# Nanobody candidates against the HNH endonuclease from Citrobacter

The target is an HNH endonuclease from Citrobacter, and the sequence shown may be one domain of it.

Target sequence: MSLTKIKEVNEALERIREKITLVNDQLLDNETGNPIETTTNKECYTHFIFEGLRFSYHRVVFYLHSGLWPEIVDHIDRNRYNNHPSNLRAATKAENNRNKSKQENATSVYKGVSYHKGSGKWQASITFNGMRKHLGYFTKPEEAARAYDIYAVICFREFAVINNHAETARILDLAKERMIEQRKLEKALSPDE

Starting nanobody, the first baseline: QVKLEESGGGLVQAGGSLRLSCAASGSISSISFMGWFRQAPGKEREFVADINSGGTVIYYADSVKGRFTIYRDNYKNTVYLQMNSLKPEDTAVYYCNARDFARKKNYWGQGTQVTVSS

This is the structural model for those sequences.
Amino acid sequence: MSLTKIKEVNEALERIREKITLVNDQLLDNETGNPIETTTNKECYTHFIFEGLRFSYHRVVFYLHSGLWPEIVDHIDRNRYNNHPSNLRAATKAENNRNKSKQENATSVYKGVSYHKGSGKWQASITFNGMRKHLGYFTKPEEAARAYDIYAVICFREFAVINNHAETARILDLAKERMIEQRKLEKALSPDE
Amino acid sequence: QVKLEESGGGLVQAGGSLRLSCAASGSISSISFMGWFRQAPGKEREFVADINSGGTVIYYADSVKGRFTIYRDNYKNTVYLQMNSLKPEDTAVYYCNARDFARKKNYWGQGTQVTVSS
């Protein structure tokens, strides 16, 4: 992409922040209060035109929520119609290709949650700095989603996007409690300093 | 170290309107979201609405979508909740909440009573 094109896109993104608001999972025009006009292609990606430029719907949702414009924004549940911010993550091309190749085995609409056939339970996991952490097995997928949300706040801090925004205040308190307990455990296991 | 000052509650007939205000002061630069939760008698506190610091993201609970509008005035560091078409089931104590995800802190206001008579 040329430097001129990059500048044009960045300027349009600034105006998007001024003229478009994300309300729950919908992009609304600030002037009219109505949903923006969109088109969905054969590959189930939704886009819209803003000031003569074509924008991917889910990339703009991610941008408005995070303030970031990464190379690729990925759908966690692999359902390209689900553009809720909790279903979106920044990705490299390699990570995006791996997510596509696992599409047939997707078992959950929650970020970080999958069904584990061997145990018959829902598994929660989180990837941070390229390392996957197993968060446990749960009888209900909502319980696994809560475990993920707590660790997303711990790991991603101000950039955390959680599954259940309605419980966001409780999740924040639980994340703080979890960090306090972990520091106490670490101090007990290494008491000198 | 964040102080939240709420106002605007009261008694109103069903179908009426109220506007809540929540002014934030103190160490507010890292606040991620501000908004409201509510608690009716005998019920758990529930999410109502919030807005991020940039004003670019808004969340509403399903029960209030289309009737309530949240907005902010960044010069006053104040968030407003315009409540229209009020119903008796909207009767609750409304609490302002501010969240700092980086520091993992919740801040709560004292609560303001909203009572909707039928």

Structures and effects alike are computed, each effect resting on a structure prediction model's score for the interface, and nothing was measured. Residues are numbered sequentially along each chain, not by an antibody scheme.

## CDR2 and CDR3 against the target's strand and helices

The first candidate combined isoleucine 58 to tyrosine in CDR2 with lysine 105 to leucine in CDR3. In the baseline, Ile58 packed on the target's Thr21 and Val23 and paired backbone to backbone with Leu22 and Asn24. Lys105 made only slight contact with the target's Leu172 and Lys176. If this pair were engineered into the binder, the target would be expected to find it a looser partner, by a plain margin. The baseline stayed as it was. The model gave no reliable placement for the variant, so its new contacts are unknown. Tyrosine's extra bulk may have suited the strand poorly, but the two swaps were not separated.

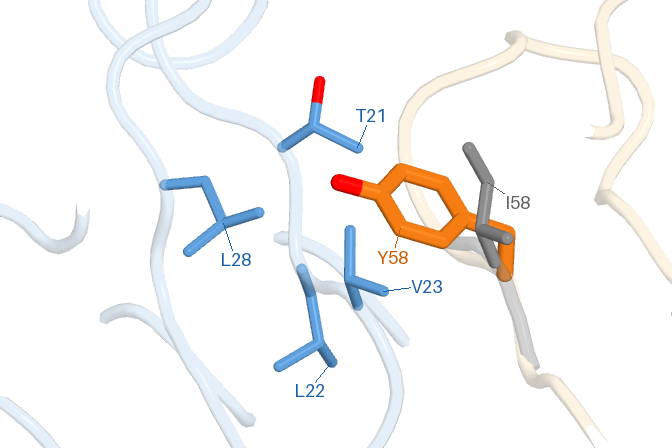
Isoleucine 58 to tyrosine, modelled onto the earlier pose, with the old side chain in gray, the new one in orange and the target's Thr21, Leu22, Val23 and Leu28 in blue. These views use one predicted model apiece and draw its polar contacts as dashes; the discussion ignores those that don't recur across predictions.

The next candidate carried tyrosine 59 to serine in CDR2 and arginine 99 to glutamate in CDR3. Tyr59 had packed on the target's Asn24, His65 and His165 and hydrogen-bonded to His65. Arg99 had packed on Thr168, Ala169 and Leu172 of a target helix. From what the model says, the pair likely diminished binding, and by a large amount, so the baseline was kept. No dependable pose was returned. Serine is too small to replace the packing of a tyrosine ring, which may account for part of the loss.

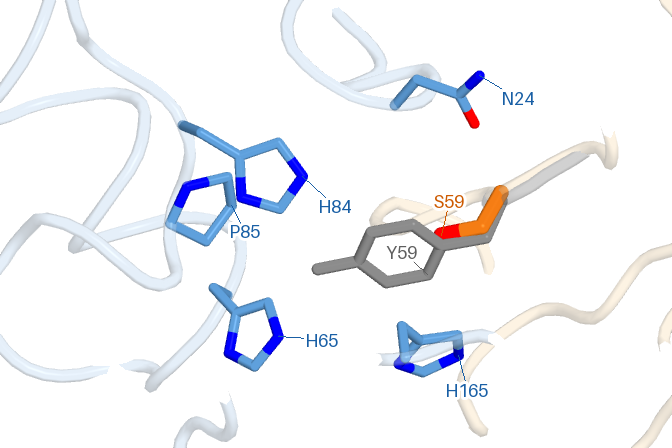
Tyrosine 59 to serine, modelled onto the earlier pose, near the target's Asn24, His65, His84, Pro85 and His165.

The same two positions were then changed differently: tyrosine 59 to arginine and arginine 99 to tyrosine. The baseline contacts were those just described, with Tyr59 against the histidines and Arg99 along the helix. The interaction between the target and this variant was predicted to suffer badly, and the baseline held. Its contacts could not be placed with confidence. Arginine is long enough to reach the same area but lacks an aromatic ring, a possible reason for the loss.

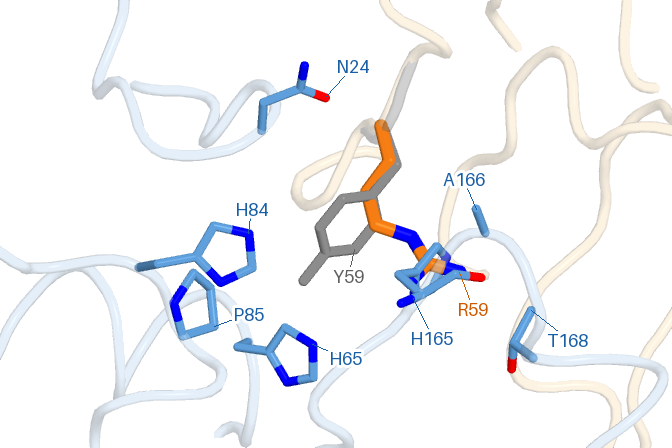
Tyrosine 59 to arginine, modelled onto the earlier pose, near the target's His65, His84, Pro85 and His165.

Another candidate paired threonine 56 to isoleucine in CDR2 with asparagine 97 to phenylalanine in CDR3. Thr56 had packed on the target's Arg17 and shared a backbone-to-backbone hydrogen bond with Leu22, while Asn97 lay at the edge of Ala169 with little contact. If these swaps were built in, the target would be expected to find the binder a much looser partner. The baseline was retained. With no trustworthy pose, the contacts do not explain the size of the drop.

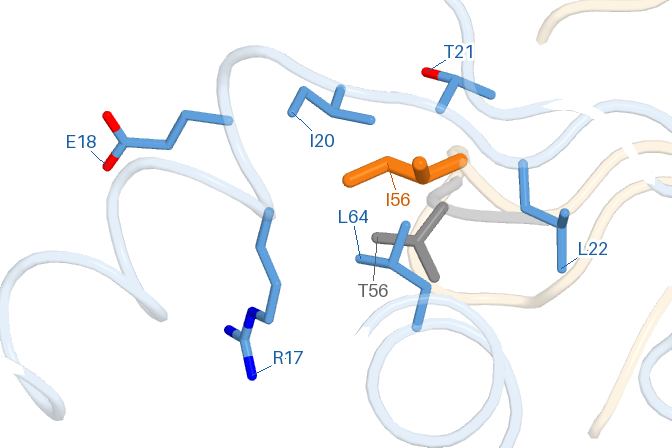
Threonine 56 to isoleucine, modelled onto the earlier pose, near the target's Arg17, Thr21, Leu22 and Leu64.

Two CDR3 swaps followed, arginine 99 to valine and phenylalanine 101 to glutamine. Arg99 had packed on the target's Thr168, Ala169 and Leu172, and Phe101 on Arg157, Ala160 and Leu172. From what the model says, the combination likely diminished binding, plainly rather than drastically, and the baseline did not change. The new side chains could not be positioned reliably. Both swaps gave up side-chain reach, and glutamine also put a polar group where an aromatic ring had met Leu172, which may have weakened the packing.

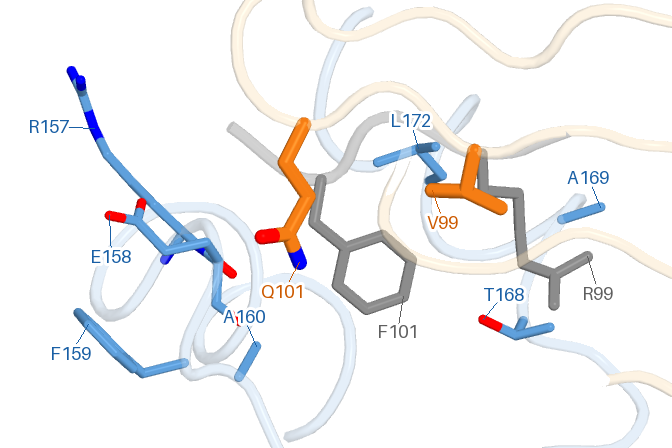
Phenylalanine 101 to glutamine and arginine 99 to valine, modelled onto the earlier pose, near the target's Arg157, Ala160, Thr168, Ala169 and Leu172.

Next, glycine 55 to proline was joined with tyrosine 59 to serine, both in CDR2. Gly55 had only grazed the target's Thr21, while Tyr59 held its packing on Asn24, His65 and His165 and its hydrogen bond to His65. The interaction between the target and this double variant was predicted to suffer severely, leaving the baseline in place. No pose could be trusted. Proline is far more rigid than glycine and may have disturbed the neighboring backbone pairing, although the loss of the Tyr59 ring could also have contributed.

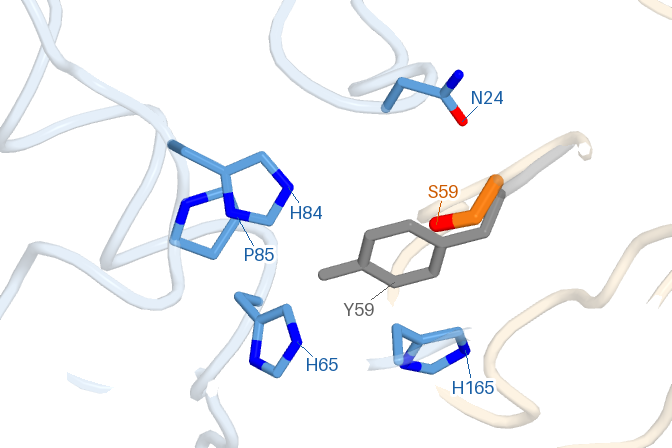
Tyrosine 59 to serine in the variant that also carries proline 55, modelled onto the earlier pose, near the target's Asn24, His65, His84, Pro85 and His165.

## CDR3 beside Arg157 and the helical residues

This candidate changed lysine 104 to phenylalanine and asparagine 106 to glutamine, both in CDR3. Lys104 had packed on the target's Val153, Ile154, Leu172, Lys176 and Met179, with its positive charge close to that of Arg157. Asn106 had packed on Ala169 and used its side chain to hydrogen-bond to the Ala169 backbone and to Asp173. If both swaps were engineered in, the target would be expected to find the binder a far tighter partner, so both were carried forward into a new baseline. Phe104 kept every packing contact and added Arg157 and Ala175. Gln106 kept both hydrogen bonds and added packing on Leu172. Elsewhere, Phe101 gained Val153, the backbone of Ala102 gained a hydrogen bond to Arg157, and Arg99 lost Ala169. Replacing a positive charge near Arg157 and Lys176 with a hydrophobic ring probably helped, though the pair was tested only together.

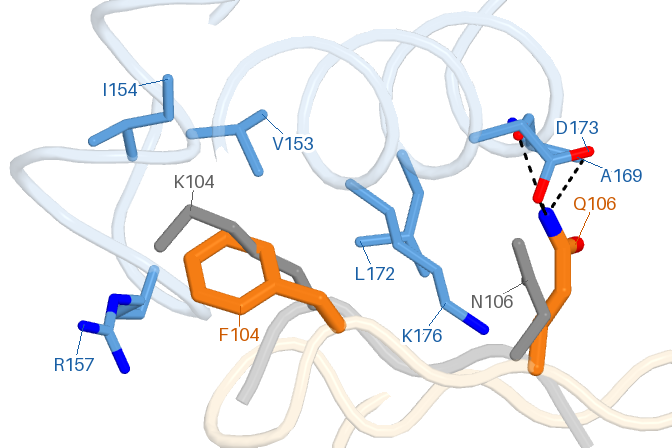
Lysine 104 to phenylalanine and asparagine 106 to glutamine, near the target's Val153, Ile154, Arg157, Ala169, Leu172, Asp173 and Lys176.

From that baseline, phenylalanine 33 to tyrosine in CDR1 was combined with alanine 102 to valine in CDR3. Phe33 packed on the target's His165, and Ala102 made its backbone hydrogen bond to Arg157. From what the model says, the two together likely diminished binding by a large amount, and neither was kept. No confident arrangement emerged. Tyrosine adds a polar hydroxyl to the ring facing His165, which may have fitted poorly, but valine 102 could not be excluded as the cause.

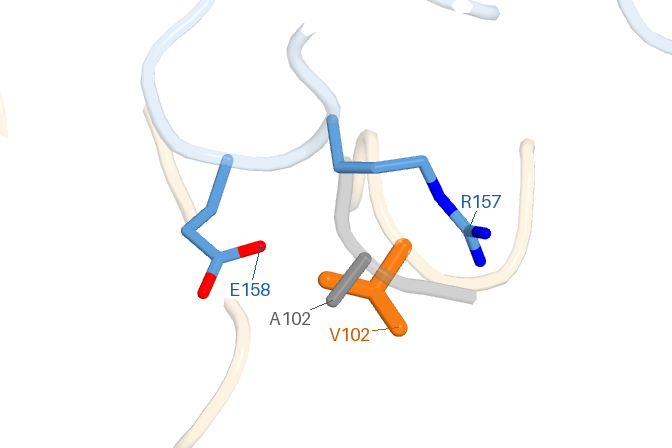
Alanine 102 to valine, near the target's Arg157 and Glu158.

Alanine 102 to valine was then tried with a different companion, aspartate 100 to glutamate, also in CDR3. Asp100 had only brushed the target's Leu172, and Ala102 still supplied the backbone hydrogen bond to Arg157. The interaction between the target and this variant was predicted to benefit plainly, and both swaps joined the baseline. Val102 kept the bond to Arg157, Glu100 made no steady contact, and Arg99 lost its packing on Thr168. These contacts do not explain the gain. The result does suggest that valine 102 was tolerable, which shifts suspicion for the previous loss toward tyrosine 33.

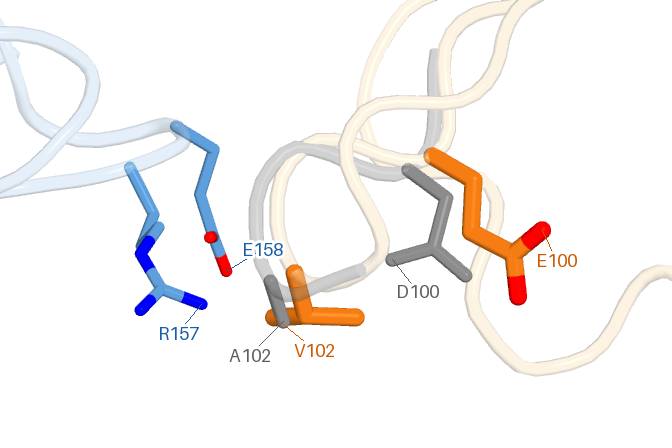
Alanine 102 to valine and aspartate 100 to glutamate, near the target's Arg157 and Glu158.

## CDR2 beside His65 and CDR3 beside Leu172

Two aromatic residues were next enlarged, tyrosine 59 to tryptophan and phenylalanine 104 to tryptophan. In this baseline Tyr59 hydrogen-bonded to the target's His65 and packed on His65, His84, Pro85 and His165. Phe104 packed on Val153, Ile154, Arg157, Leu172, Ala175, Lys176 and Met179. If both tryptophans were engineered in, the target would be expected to find the binder a much looser partner, and the baseline stood. Trp104 nevertheless kept all its predecessor's contacts. Trp59 added Asn24 but exchanged the hydrogen bond to His65 for one to His165, and Thr56 gained packing on Arg17. The contact list does not account for so large a loss; strain from the bulkier rings is only a possibility.

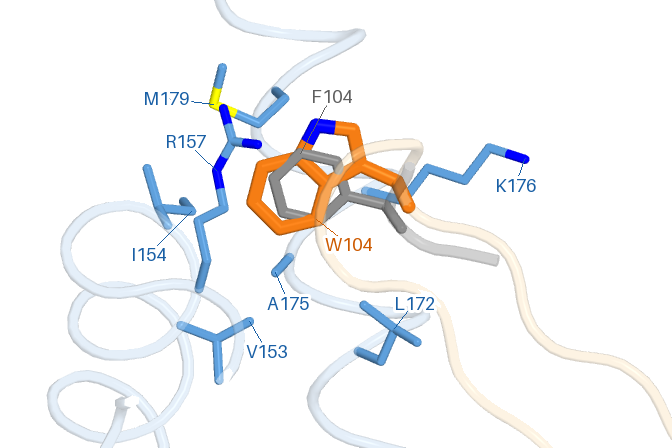
Phenylalanine 104 to tryptophan, near the target's Val153, Ile154, Arg157, Leu172, Ala175, Lys176 and Met179.

A further candidate carried tyrosine 59 to histidine and glutamine 106 to arginine. Tyr59 had the histidine and proline contacts just given, while Gln106 packed on the target's Ala169 and Leu172 and hydrogen-bonded through its side chain to the Ala169 backbone and Asp173. From what the model says, the pair likely diminished binding greatly, and the baseline was unchanged. The pose was too uncertain to read. Histidine's smaller ring may have filled the space beside His65 less well, but the share due to arginine 106 is unknown.

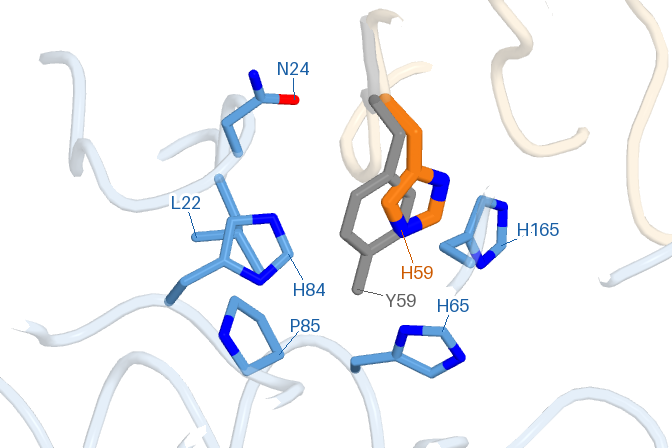
Tyrosine 59 to histidine, modelled onto the earlier pose, near the target's Asn24, His65, His84, Pro85 and His165.

Isoleucine 58 to lysine was then combined with arginine 99 to glutamate. Ile58 paired backbone to backbone with the target's Leu22 and Asn24 and packed on Val23, while Arg99 now packed only on Leu172. The interaction between the target and this variant was predicted to suffer heavily, so neither swap was adopted. The model offered no firm placement. A charged lysine is a poor match for Val23, one likely contributor.

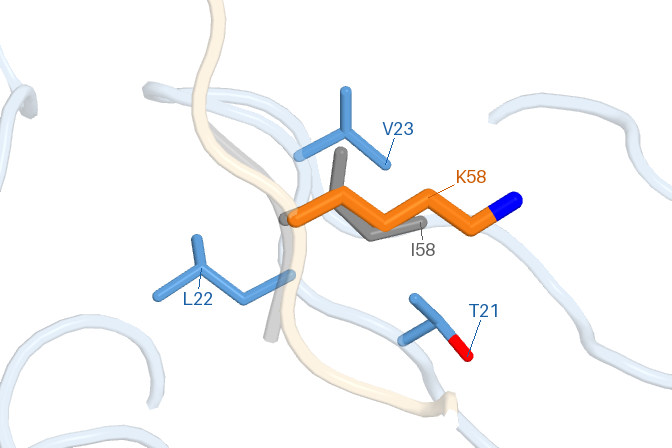
Isoleucine 58 to lysine, modelled onto the earlier pose, near the target's Thr21, Leu22 and Val23.

Valine 57 to tyrosine in CDR2 came with arginine 99 to asparagine in CDR3. Val57 touched the target's Thr21, Leu22, Leu64 and His65 only lightly, and Arg99 packed on Leu172. If this pair were introduced, the target would be expected to find the binder a much looser partner, and the baseline remained. Tyr57 packed on Leu22 and His65, and Asn99 on Thr168 and Leu172. Thr56 gained packing on Arg17 and Leu64 and a hydrogen bond to the Leu64 backbone. In exchange, Tyr59 lost both its packing on His65 and its hydrogen bond there, and Phe37 lost Ala169. The larger residue at 57 may have displaced Tyr59 from His65.

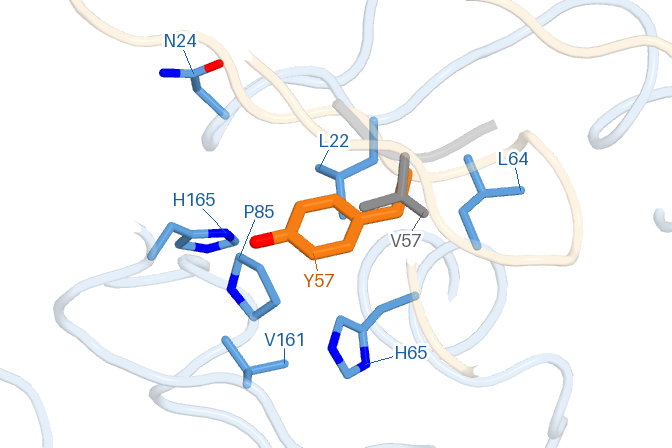
Valine 57 to tyrosine, near the target's Leu22, Asn24, Leu64, His65, Pro85, Val161 and His165.

## CDR1, CDR2 and CDR3 around Glu158, His65 and Leu172

Valine 102 to alanine was tested with phenylalanine 104 to arginine. Val102 held the backbone hydrogen bond to the target's Arg157, and Phe104 packed on the broad surface from Val153 to Met179. From what the model says, the pair likely diminished binding by a wide margin, and the baseline was kept. The binder shifted on the target. Arg104 now packed on and hydrogen-bonded to His165, while Ala102 made only light contacts and lost its bond to Arg157. Ser30 gained Thr168 and Asn52 a hydrogen bond to Glu158, but Phe37 lost Ala169 and Phe47 lost His165 and Ala166. A positive charge was probably unwelcome near Arg157 and Lys176.

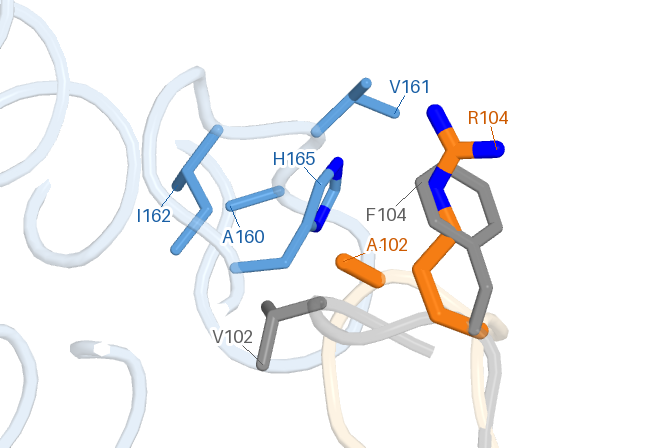
Phenylalanine 104 to arginine and valine 102 to alanine, with the old binder laid onto the new pose, near the target's Ala160, Val161, Ile162 and His165.

The following candidate joined serine 32 to leucine in CDR1 with tyrosine 59 to valine in CDR2. Ser32 packed on the target's Glu158, and Tyr59 kept its hydrogen bond to His65 and its packing on His65, His84, Pro85 and His165. The interaction between the target and this variant was predicted to suffer greatly, and the baseline was not replaced. The binder adopted a different pose, in which Leu32 met Arg17 only faintly and Val59 packed on His65 and Pro85 alone. Valine has neither the ring nor the hydroxyl of tyrosine, a likely part of the loss.

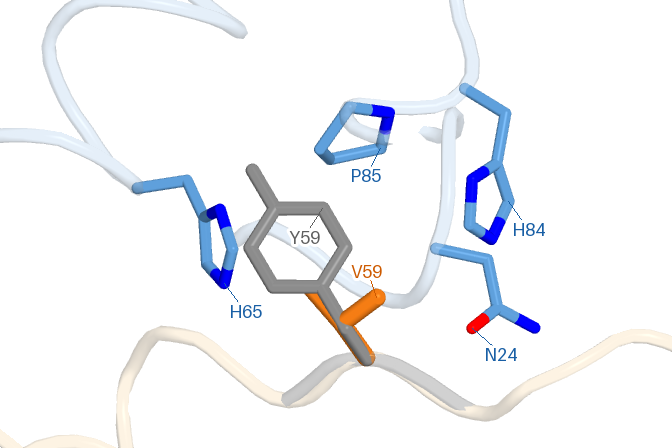
Tyrosine 59 to valine, with the old binder laid onto the new pose, near the target's Asn24, His65, His84 and Pro85.

In CDR3, phenylalanine 104 to leucine was paired with lysine 105 to methionine. Phe104 had its full set of contacts from Val153 to Met179, and Lys105 lightly touched the target's Leu172. If these swaps were made, the target would be expected to find the binder a looser partner, by a plain margin, so the baseline stayed. Leu104 lost Val153 and Ile154 but kept the rest, and Met105 packed on Lys176. Thr56, Val57 and Arg99 gained Arg17, Leu22 and Thr168 respectively, while Ser32 lost Glu158 and Tyr59 lost His84. Leucine is smaller than phenylalanine, which may explain its shorter reach.

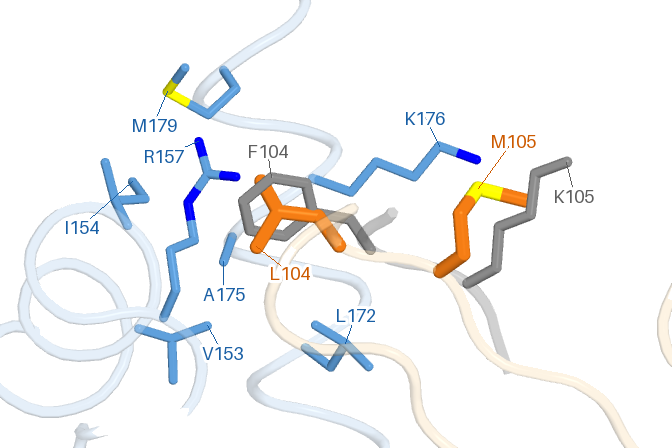
Phenylalanine 104 to leucine and lysine 105 to methionine, near the target's Val153, Ile154, Arg157, Leu172, Ala175, Lys176 and Met179.

Tyrosine 59 to leucine was combined with glutamine 106 to tryptophan. Tyr59 sat against His65, His84, Pro85 and His165 of the target, and Gln106 packed on Ala169 and Leu172 with hydrogen bonds to the Ala169 backbone and Asp173. From what the model says, the pair likely diminished binding sharply, and the baseline was retained. The pose shifted: Leu59 made only weak contact with Asn24 and His65, and Trp106 packed on Met179 alone. Ser32 lost Glu158, and Phe47 lost His165 and Ala166. The polar contacts of both original side chains were gone, a plausible reason for the decline.

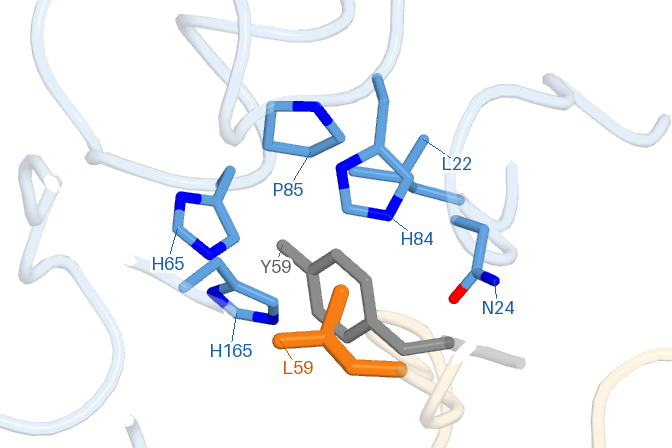
Tyrosine 59 to leucine, near the target's Leu22, Asn24, His65, His84, Pro85 and His165.

Serine 32 to aspartate and phenylalanine 101 to leucine were tried together. Ser32 packed on the target's Glu158, and Phe101 on Val153, Arg157, Glu158 and Leu172. The interaction between the target and this variant was predicted to suffer plainly, and the swaps were not kept. Asp32 hardly touched Glu158, and Leu101 held only Glu158 and Leu172. Thr56, Val57 and Arg99 gained Arg17, Leu64 and Thr168, while Tyr59 lost His84. Like charges at Asp32 and Glu158, together with a smaller side chain at 101, may have cost more than those gains returned.

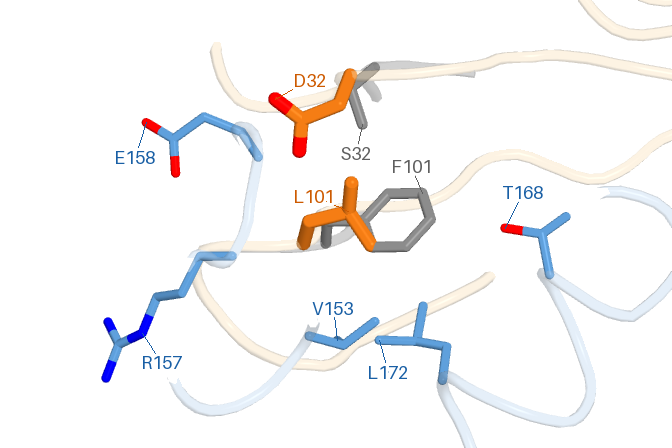
Phenylalanine 101 to leucine and serine 32 to aspartate, near the target's Val153, Arg157, Glu158, Thr168 and Leu172.

## The interface as a whole

The best design overall was the baseline carrying phenylalanine 104, glutamine 106, glutamate 100 and valine 102. It was predicted to be a far tighter partner than the starting nanobody.

Final nanobody sequence: QVKLEESGGGLVQAGGSLRLSCAASGSISSISFMGWFRQAPGKEREFVADINSGGTVIYYADSVKGRFTIYRDNYKNTVYLQMNSLKPEDTAVYYCNAREFVRFKQYWGQGTQVTVSS

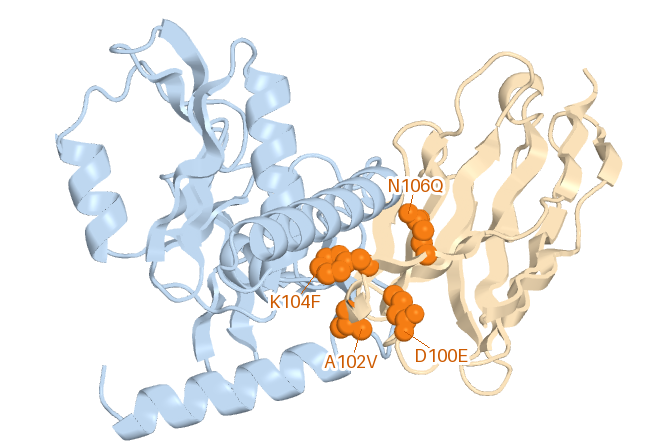
The whole final complex, with the target in pale blue, the binder in pale orange and the side chains that differ from the start as orange spheres.

The predictions favor a binder that meets this target with two aromatic anchors. At position 59, tyrosine beside the target's His65, His84, Pro85 and His165 was never successfully replaced: serine, arginine, tryptophan, histidine, valine and leucine all came with large predicted losses. Each had a companion swap, so the pattern is stronger than any single result.

At position 104, the surface formed by Val153, Ile154, Leu172, Ala175, Lys176 and Met179 appeared to want phenylalanine. Leucine, tryptophan and arginine there all accompanied losses, and positive charge near Arg157 and Lys176 is best avoided. Phenylalanine 101 supports the same region, with glutamine and leucine both appearing in weaker candidates.

Position 106 favors a side chain able to hydrogen-bond to Asp173 and the Ala169 backbone. Glutamine did so in the best design, but arginine and tryptophan were tested only alongside changes to Tyr59, so their own effects remain open. Arginine 99 also seems worth keeping, since no replacement appeared in an improved candidate.

Along CDR2, the predictions favor leaving the segment that pairs with the target's strand intact, with isoleucine at 58 and without proline at 55 or tyrosine at 57. Phenylalanine 33 looks preferable to tyrosine against His165, and acidic residues at 32 are doubtful near Glu158. Valine 102 is acceptable while its backbone holds Arg157, but why it and glutamate 100 helped is unresolved.